# Fitting a minibinder to a C-methyltransferase domain

The surface covered by this binder lay near the C-terminal end of its target: two helices, a short strand and the adjoining loops, with exposed hydrophobic side chains set among charged ones. The target was a C-methyltransferase domain-containing protein from the Cyanobacteriota/Melainabacteria group, and the binder was a helical minibinder of 92 residues.

Here is the target, possibly one domain of the full protein: MIKGIKMQYFEEFLKKINFEKQLKKMAKVYKNKKILIYGAGSFYEVLHSNYDLSCLNIIGISDKNKTAGNVQTLYGYPAIKPGDIKKINPDVILVGLPDPIYLIEALKIDYSGIKIAPLVNKDRIEFLREILKI

And here is the starting binder: SEARKRRGRKIMLNAMKKFAESLKEEGNLKAFRKVVEFIKEYEEAEDGKEVEQLFFDYVRRDENLKRLFREALLSVIKENGVEPKEFISLMQ

Co-folded model of the target and the binder:
Amino acid sequence: MIKGIKMQYFEEFLKKINFEKQLKKMAKVYKNKKILIYGAGSFYEVLHSNYDLSCLNIIGISDKNKTAGNVQTLYGYPAIKPGDIKKINPDVILVGLPDPIYLIEALKIDYSGIKIAPLVNKDRIEFLREILKI
Amino acid sequence: SEARKRRGRKIMLNAMKKFAESLKEEGNLKAFRKVVEFIKEYEEAEDGKEVEQLFFDYVRRDENLKRLFREALLSVIKENGVEPKEFISLMQ
């Protein structure tokens, strides 16, 4: 089952990067900050299902597809249409993709003046070991 | 320690600059311009780790970018009298 394999992959990825530790750090970094999640696809679904995000002040969630219509809530958060993000005026948009670089670049154009950052960070040290072949 | 963090970050910055030079020399001006943007963001960042992560995301998707970055990083590490394993420690 391709869907089940993809979900297992995301679960293992999140464990490998120790997202639990990252989440605790983000709670300190974004203390008292208004957070909007952008990207509510299958990766975010797995992340939301396996981790308790209540330590983050998430004021809404947006997705180009899932929050474009008449959806009022998603994952228990207000569903925010992309066109309404400026009205909401979050302090930071956290991008809920495992490979967020291109979406971050696009969002920086659309929402200049708002901090755009990834929700997850891949293991920096493991990448450096891979590059240096050690 | 703050001295170790500054040393690791300086080596990384110099590696990114050498990588950009290699991209320019190869005629990969699109990647050159992108790496220059990462360098500017890295110099301005308080912590730098978020910029590093996005830069690594950019590099890991392309085998030629990985090769050129590896060559640049190894060169700068050697210039600084550092072993690769020691550099990893500086970056933690």

All the structures and binding outcomes here were computed, not measured. A script chose the changes, and each variant was built on and compared with the best design so far, which I will call the incumbent.

## Leu73Ile

Predicted binding with Leu73Ile held about level. In the binder's fourth helix, either side chain rested against target Leu132. Binder Phe69 lost its contact with target Ile131, and binder Ile77 with target Leu132, apparently at little cost. The starting design remained the incumbent.

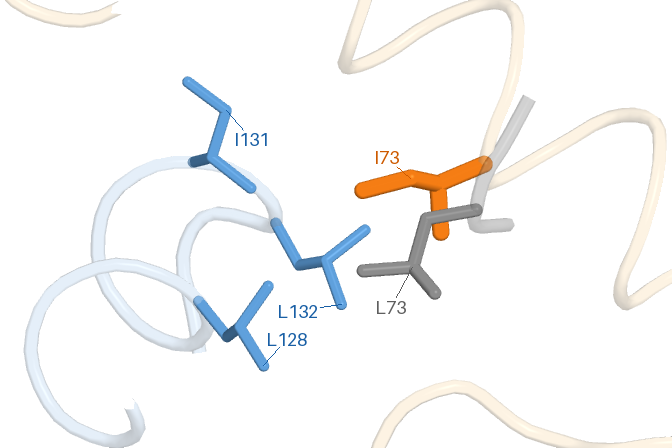
Leu73Ile, with the old side chain in gray, the new one in orange, and target Leu128, Ile131 and Leu132 in blue. Here and below, any dashes link polar atoms that lie close in one sampled model; the text follows the consensus of the predictions, so the two can differ.

## Gln53Asn

Gln53Asn was worth a look, because it improved predicted binding. Glutamine, in the binder's third helix, had touched target Asn121; asparagine touched target Arg124 as well. It offers the same amide on a shorter stem, which may have suited this polar stretch better. This variant became the incumbent.

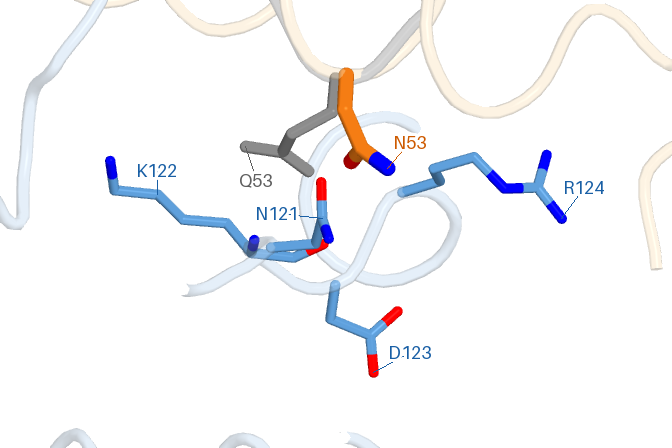
Gln53Asn beside target Asn121, Lys122, Asp123 and Arg124.

## Ile88Phe

For Ile88Phe, the predicted outcome was a large loss of affinity. Isoleucine, in the binder's fifth helix, had nestled against target Leu128, Arg129 and Leu132. The ring added target Ile125 and Ile134, but binder Met12 lost target Leu128, and binder Leu74 and Ile77 lost target Leu132. Its bulk probably disturbed the surrounding fit, and isoleucine stayed.

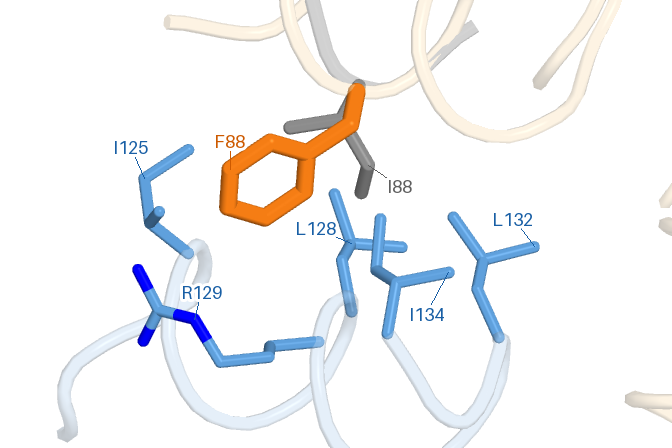
Ile88Phe among target Ile125, Leu128, Arg129, Leu132 and Ile134.

## Phe56Lys

Phe56Lys, it would seem from the modelling, left affinity far lower. From the binder's third helix, phenylalanine had spanned target Arg124, Phe127 and Leu128. Lysine traded Leu128 for target Lys122, and binder Asn53 lost target Arg124. Removing a broad hydrophobic face from this patch was the likely cost, and the change was dropped.

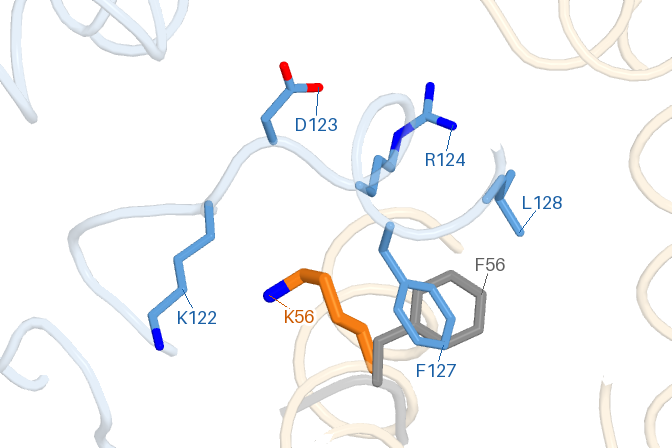
Phe56Lys with target Lys122, Arg124, Phe127 and Leu128.

## Arg61His

The Arg61His variant showed better predicted binding. Arginine, in the binder's third helix, had formed a salt bridge with target Asp99 and leaned on target Tyr102, whereas histidine simply lay against Asp99. Those contacts did not explain the gain. The change joined Gln53Asn in the incumbent.

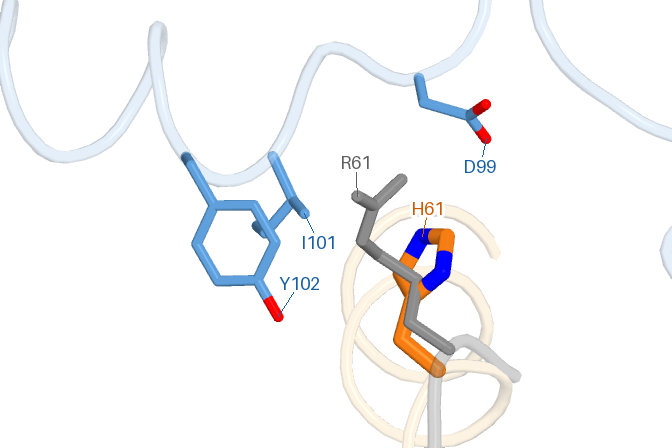
Arg61His near target Asp99, Ile101 and Tyr102.

## Asn53Leu

Computed binding with Asn53Leu worsened sharply. In the incumbent, binder Asn53 made a hydrogen bond to target Asn121. Leucine still touched target Asn121 and Arg124, and reached target Lys122 too, but its side chain cannot form hydrogen bonds. Since the two residues are similar in size, polarity seemed to matter here. Asparagine stayed.

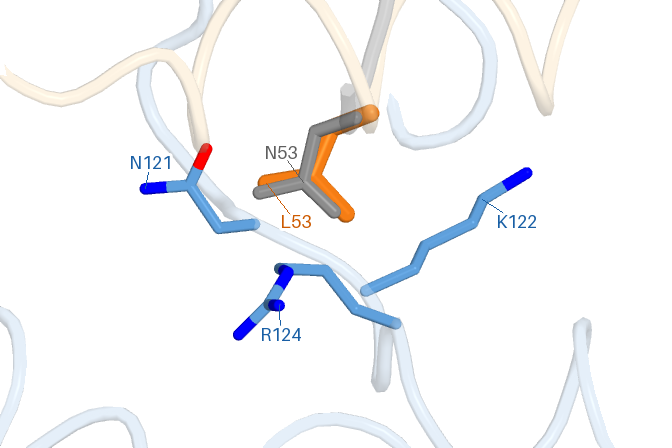
Asn53Leu beside target Asn121, Lys122 and Arg124.

## Met91Ser

Met91Ser deserved a look, because it hardly moved predicted binding. Serine, in the binder's fifth helix, gave up methionine's contact with target Leu128, and binder Ile88 lost target Leu132. The backbone hydrogen bond with target Arg124 survived, perhaps explaining the tolerance. The incumbent was unchanged.

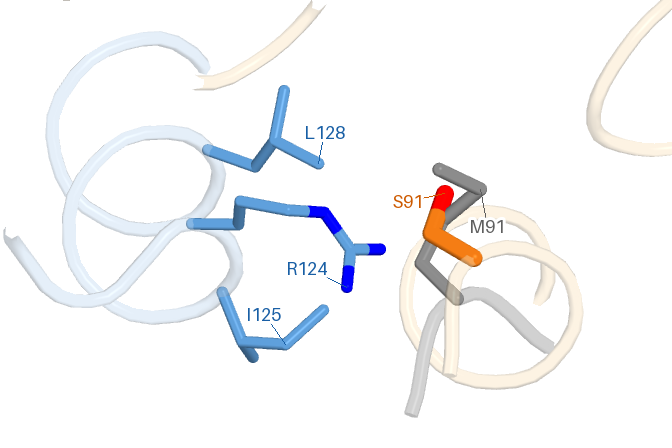
Met91Ser with target Arg124, Ile125 and Leu128.

## Arg70Leu

For Arg70Leu, the prediction was essentially no change in affinity. Arginine, in the binder's fourth helix, had touched target Ile131 and the similarly charged Lys133. Leucine met target Ile131 and Leu132 without that repulsion, but binder Lys66 lost its salt bridge to target Glu130. The effects may have cancelled, and the change was not kept.

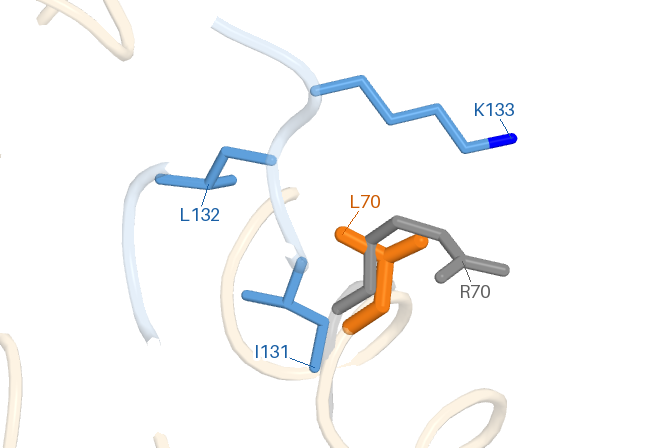
Arg70Leu beside target Ile131, Leu132 and Lys133.

## Glu52Trp

Glu52Trp appeared to leave modelled affinity much lower. Glutamate, in the binder's third helix, had formed a salt bridge with target Arg124. Tryptophan lay against target Phe127 and Leu128 instead, while binder Met12 lost its contact with that leucine. The new hydrophobic contacts apparently could not replace the charge pair, and the incumbent stood.

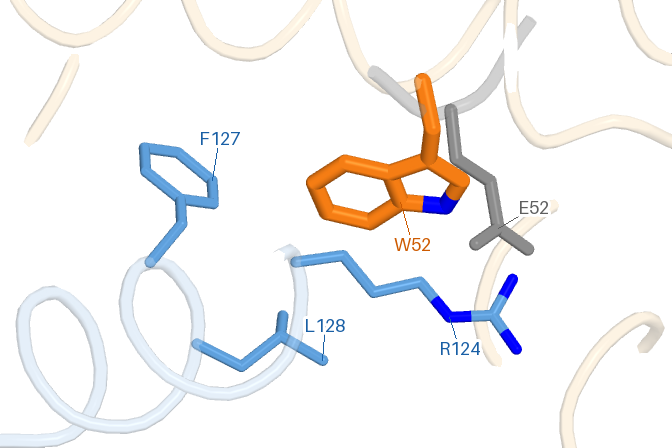
Glu52Trp with target Arg124, Phe127 and Leu128.

## Met12Arg/Glu50Ala

The Met12Arg/Glu50Ala variant showed poorer predicted binding. In the binder's first helix, methionine's contact with target Leu128 gave way to a positive charge near target Arg124. In the third, alanine removed a salt bridge to target Lys115 and only grazed target Asn121. Either change could have been responsible, and neither was kept.

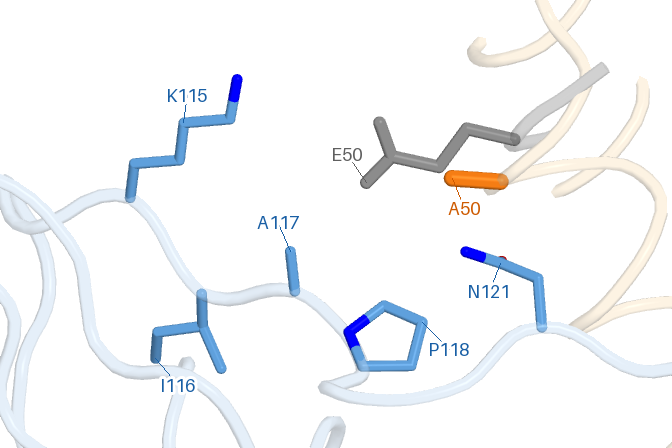
Glu50Ala near target Lys115, Pro118 and Asn121.

## Phe56Ile

Predicted binding with Phe56Ile fell steeply. Isoleucine retained target Arg124 and Phe127 but, like lysine before it, missed target Leu128, which binder Met12 also lost. Being hydrophobic was apparently not enough: this position seemed to need the reach and breadth of the ring. Phenylalanine stayed.

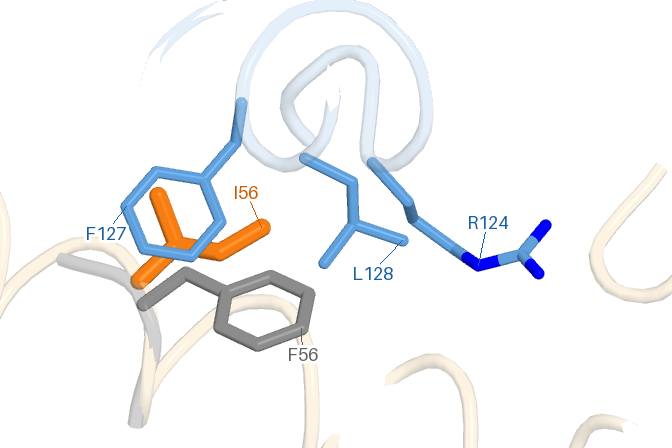
Phe56Ile beside target Arg124, Phe127 and Leu128.

## Glu52Phe

Glu52Phe merited attention, because it greatly impaired predicted binding. The ring touched target Arg124, Phe127 and Leu128, but the salt bridge was gone and binder Phe56 lost target Leu128. Both aromatic replacements had thus removed a charge pair, and both may have crowded their neighbours. The incumbent kept glutamate.

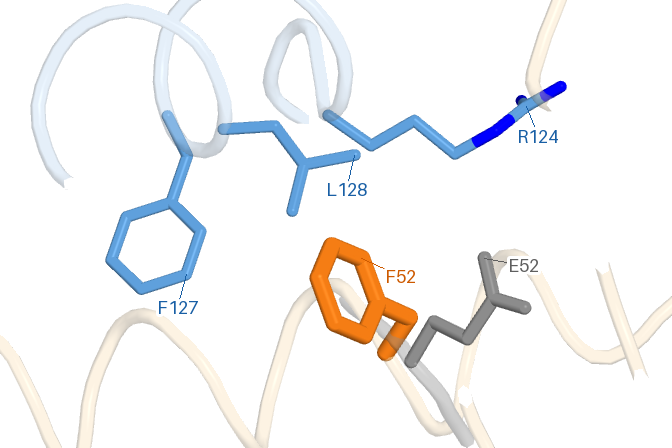
Glu52Phe with target Arg124, Phe127 and Leu128.

## Phe38Tyr

For Phe38Tyr, the predicted outcome was a gain of affinity. Phenylalanine, in the binder's second helix, only brushed target Ile101 in the incumbent. Tyrosine formed a hydrogen bond with target Glu105, so the added hydroxyl plausibly gave an underused ring a polar partner. The change was carried forward.

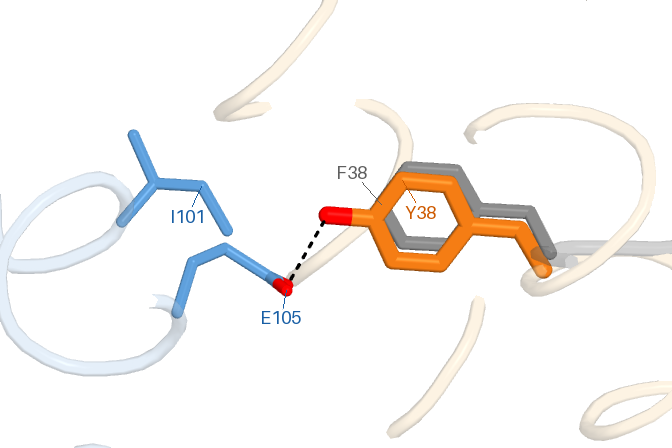
Phe38Tyr near target Ile101 and Glu105.

## Gln92Ala

Gln92Ala seemed to leave computed affinity about where it was. Glutamine, the binder's C-terminal residue, had rested on target Ile125, while alanine only skimmed that residue and target Arg124. This terminal contact probably contributed little, and the incumbent stood.

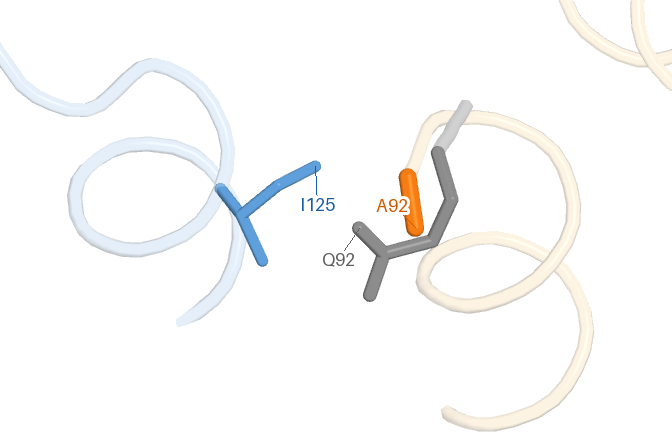
Gln92Ala beside target Ile125.

## Glu50Phe/Leu74Ser

The Glu50Phe/Leu74Ser variant showed far poorer predicted binding. Phenylalanine exchanged the salt bridge with target Lys115 for contacts with target Val29 and Asn121. Serine, in the binder's fourth helix, scarcely reached target Leu132, which leucine had covered, and binder Ile88 lost that residue too. The lost charge pair and lost packing could not be weighed separately, and both changes were dropped.

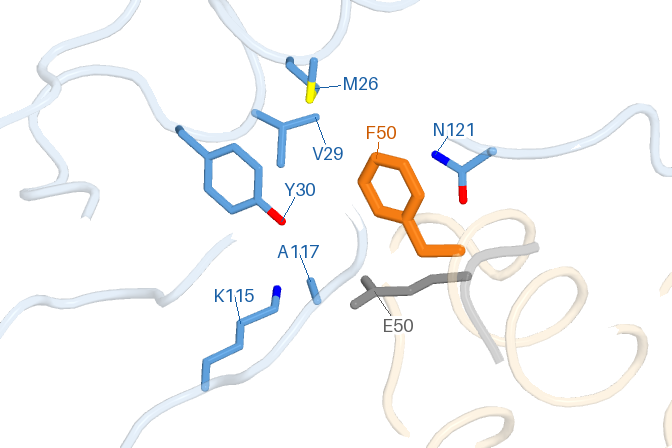
Glu50Phe among target Val29, Tyr30, Lys115 and Asn121.

## Arg9Met/Asp57Gly

Modelled binding with Arg9Met/Asp57Gly improved. Position 9, in the binder's first helix, made no lasting target contact before or after. In the third helix, glycine gave up aspartate's salt bridge to target Lys122 and most of its contact with target Ile101, while binder Leu54 gained target Ile104. The contacts offered no clear explanation, and neither change could be credited alone. Both entered the incumbent.

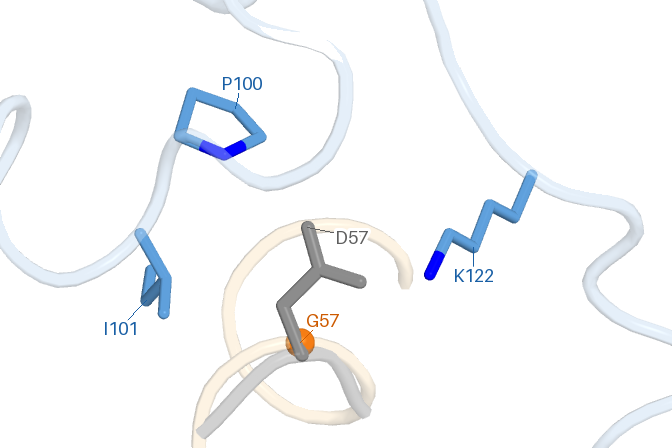
Asp57Gly near target Pro100, Ile101 and Lys122.

## Ile88Ser

Ile88Ser was worth examining, because it severely impaired predicted binding. Isoleucine's packing against target Leu128, Arg129 and Leu132 gave way to glancing contacts with target Ile125, Leu128 and Ile134. Taken with the phenylalanine variant, this suggested a site suited to a medium-sized hydrophobic side chain. Isoleucine stayed.

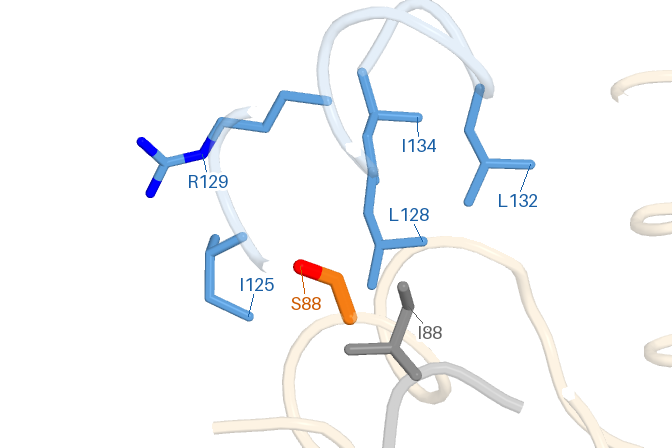
Ile88Ser among target Ile125, Leu128, Arg129, Leu132 and Ile134.

## Gln92Met

For Gln92Met, the computed outcome was little or no change in affinity. Methionine lay against target Ile125 just as glutamine had. As with alanine, the binder's terminus seemed indifferent to its side chain, and the incumbent remained.

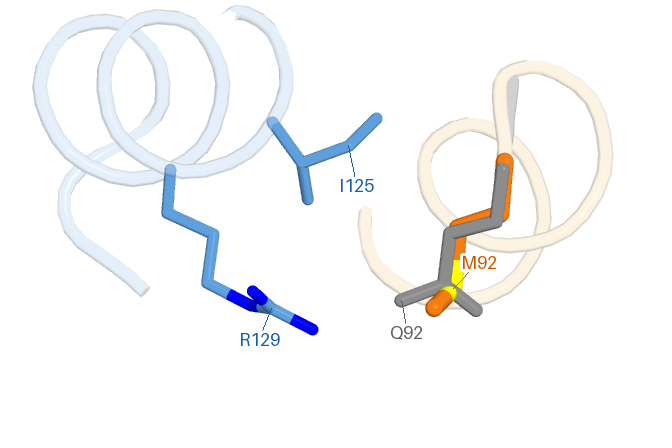
Gln92Met with target Ile125 and Arg129.

## Arg9Met/Phe38Tyr/Gln53Asn/Asp57Gly/Arg61His

The best design overall carried these five changes. It was predicted to bind far better than the starting design, and its interface was modelled with confidence.

Here is its sequence: SEARKRRGMKIMLNAMKKFAESLKEEGNLKAFRKVVEYIKEYEEAEDGKEVENLFFGYVRHDENLKRLFREALLSVIKENGVEPKEFISLMQ

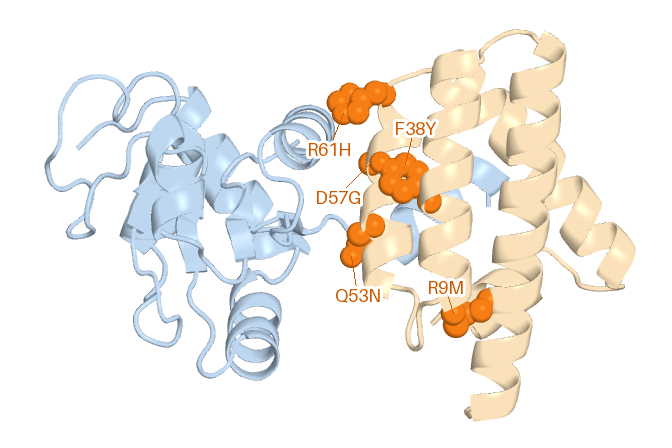
The final complex, with the target in pale blue, the binder in pale orange and the side chains that differ from the start as orange spheres.

So what did this target want from a binder? The predictions favored well-fitted hydrophobic cover for target Phe127, Leu128, Ile131 and Leu132. That meant an aromatic ring at binder position 56 and a medium-sized aliphatic side chain at 88, supported in the model by binder Met12, Phe69, Leu73, Leu74, Ile77 and Phe87.

Around that patch, they favored matched polar partners: binder Glu52 for target Arg124, the short amide of binder Asn53 for target Asn121, and the hydroxyl of binder Tyr38 for target Glu105. They also preferred histidine at binder position 61, which in the final model made a hydrogen bond to target Asp99 and touched target Tyr102. Binder Met9 and Gly57 were favored as a pair, while the changes tried at binder positions 70, 73, 91 and 92 made little difference.

And what should a binder avoid? The predictions went against aromatic residues at 52, leucine at 53, losing the ring at 56, and a bulky or small polar residue at 88. Both variants that broke the bridge from binder Glu50 to target Lys115 also fared worse, though each carried a second change. Touching more of the target was no guarantee of better predicted binding, especially when it cost the packing or polar contacts already in place.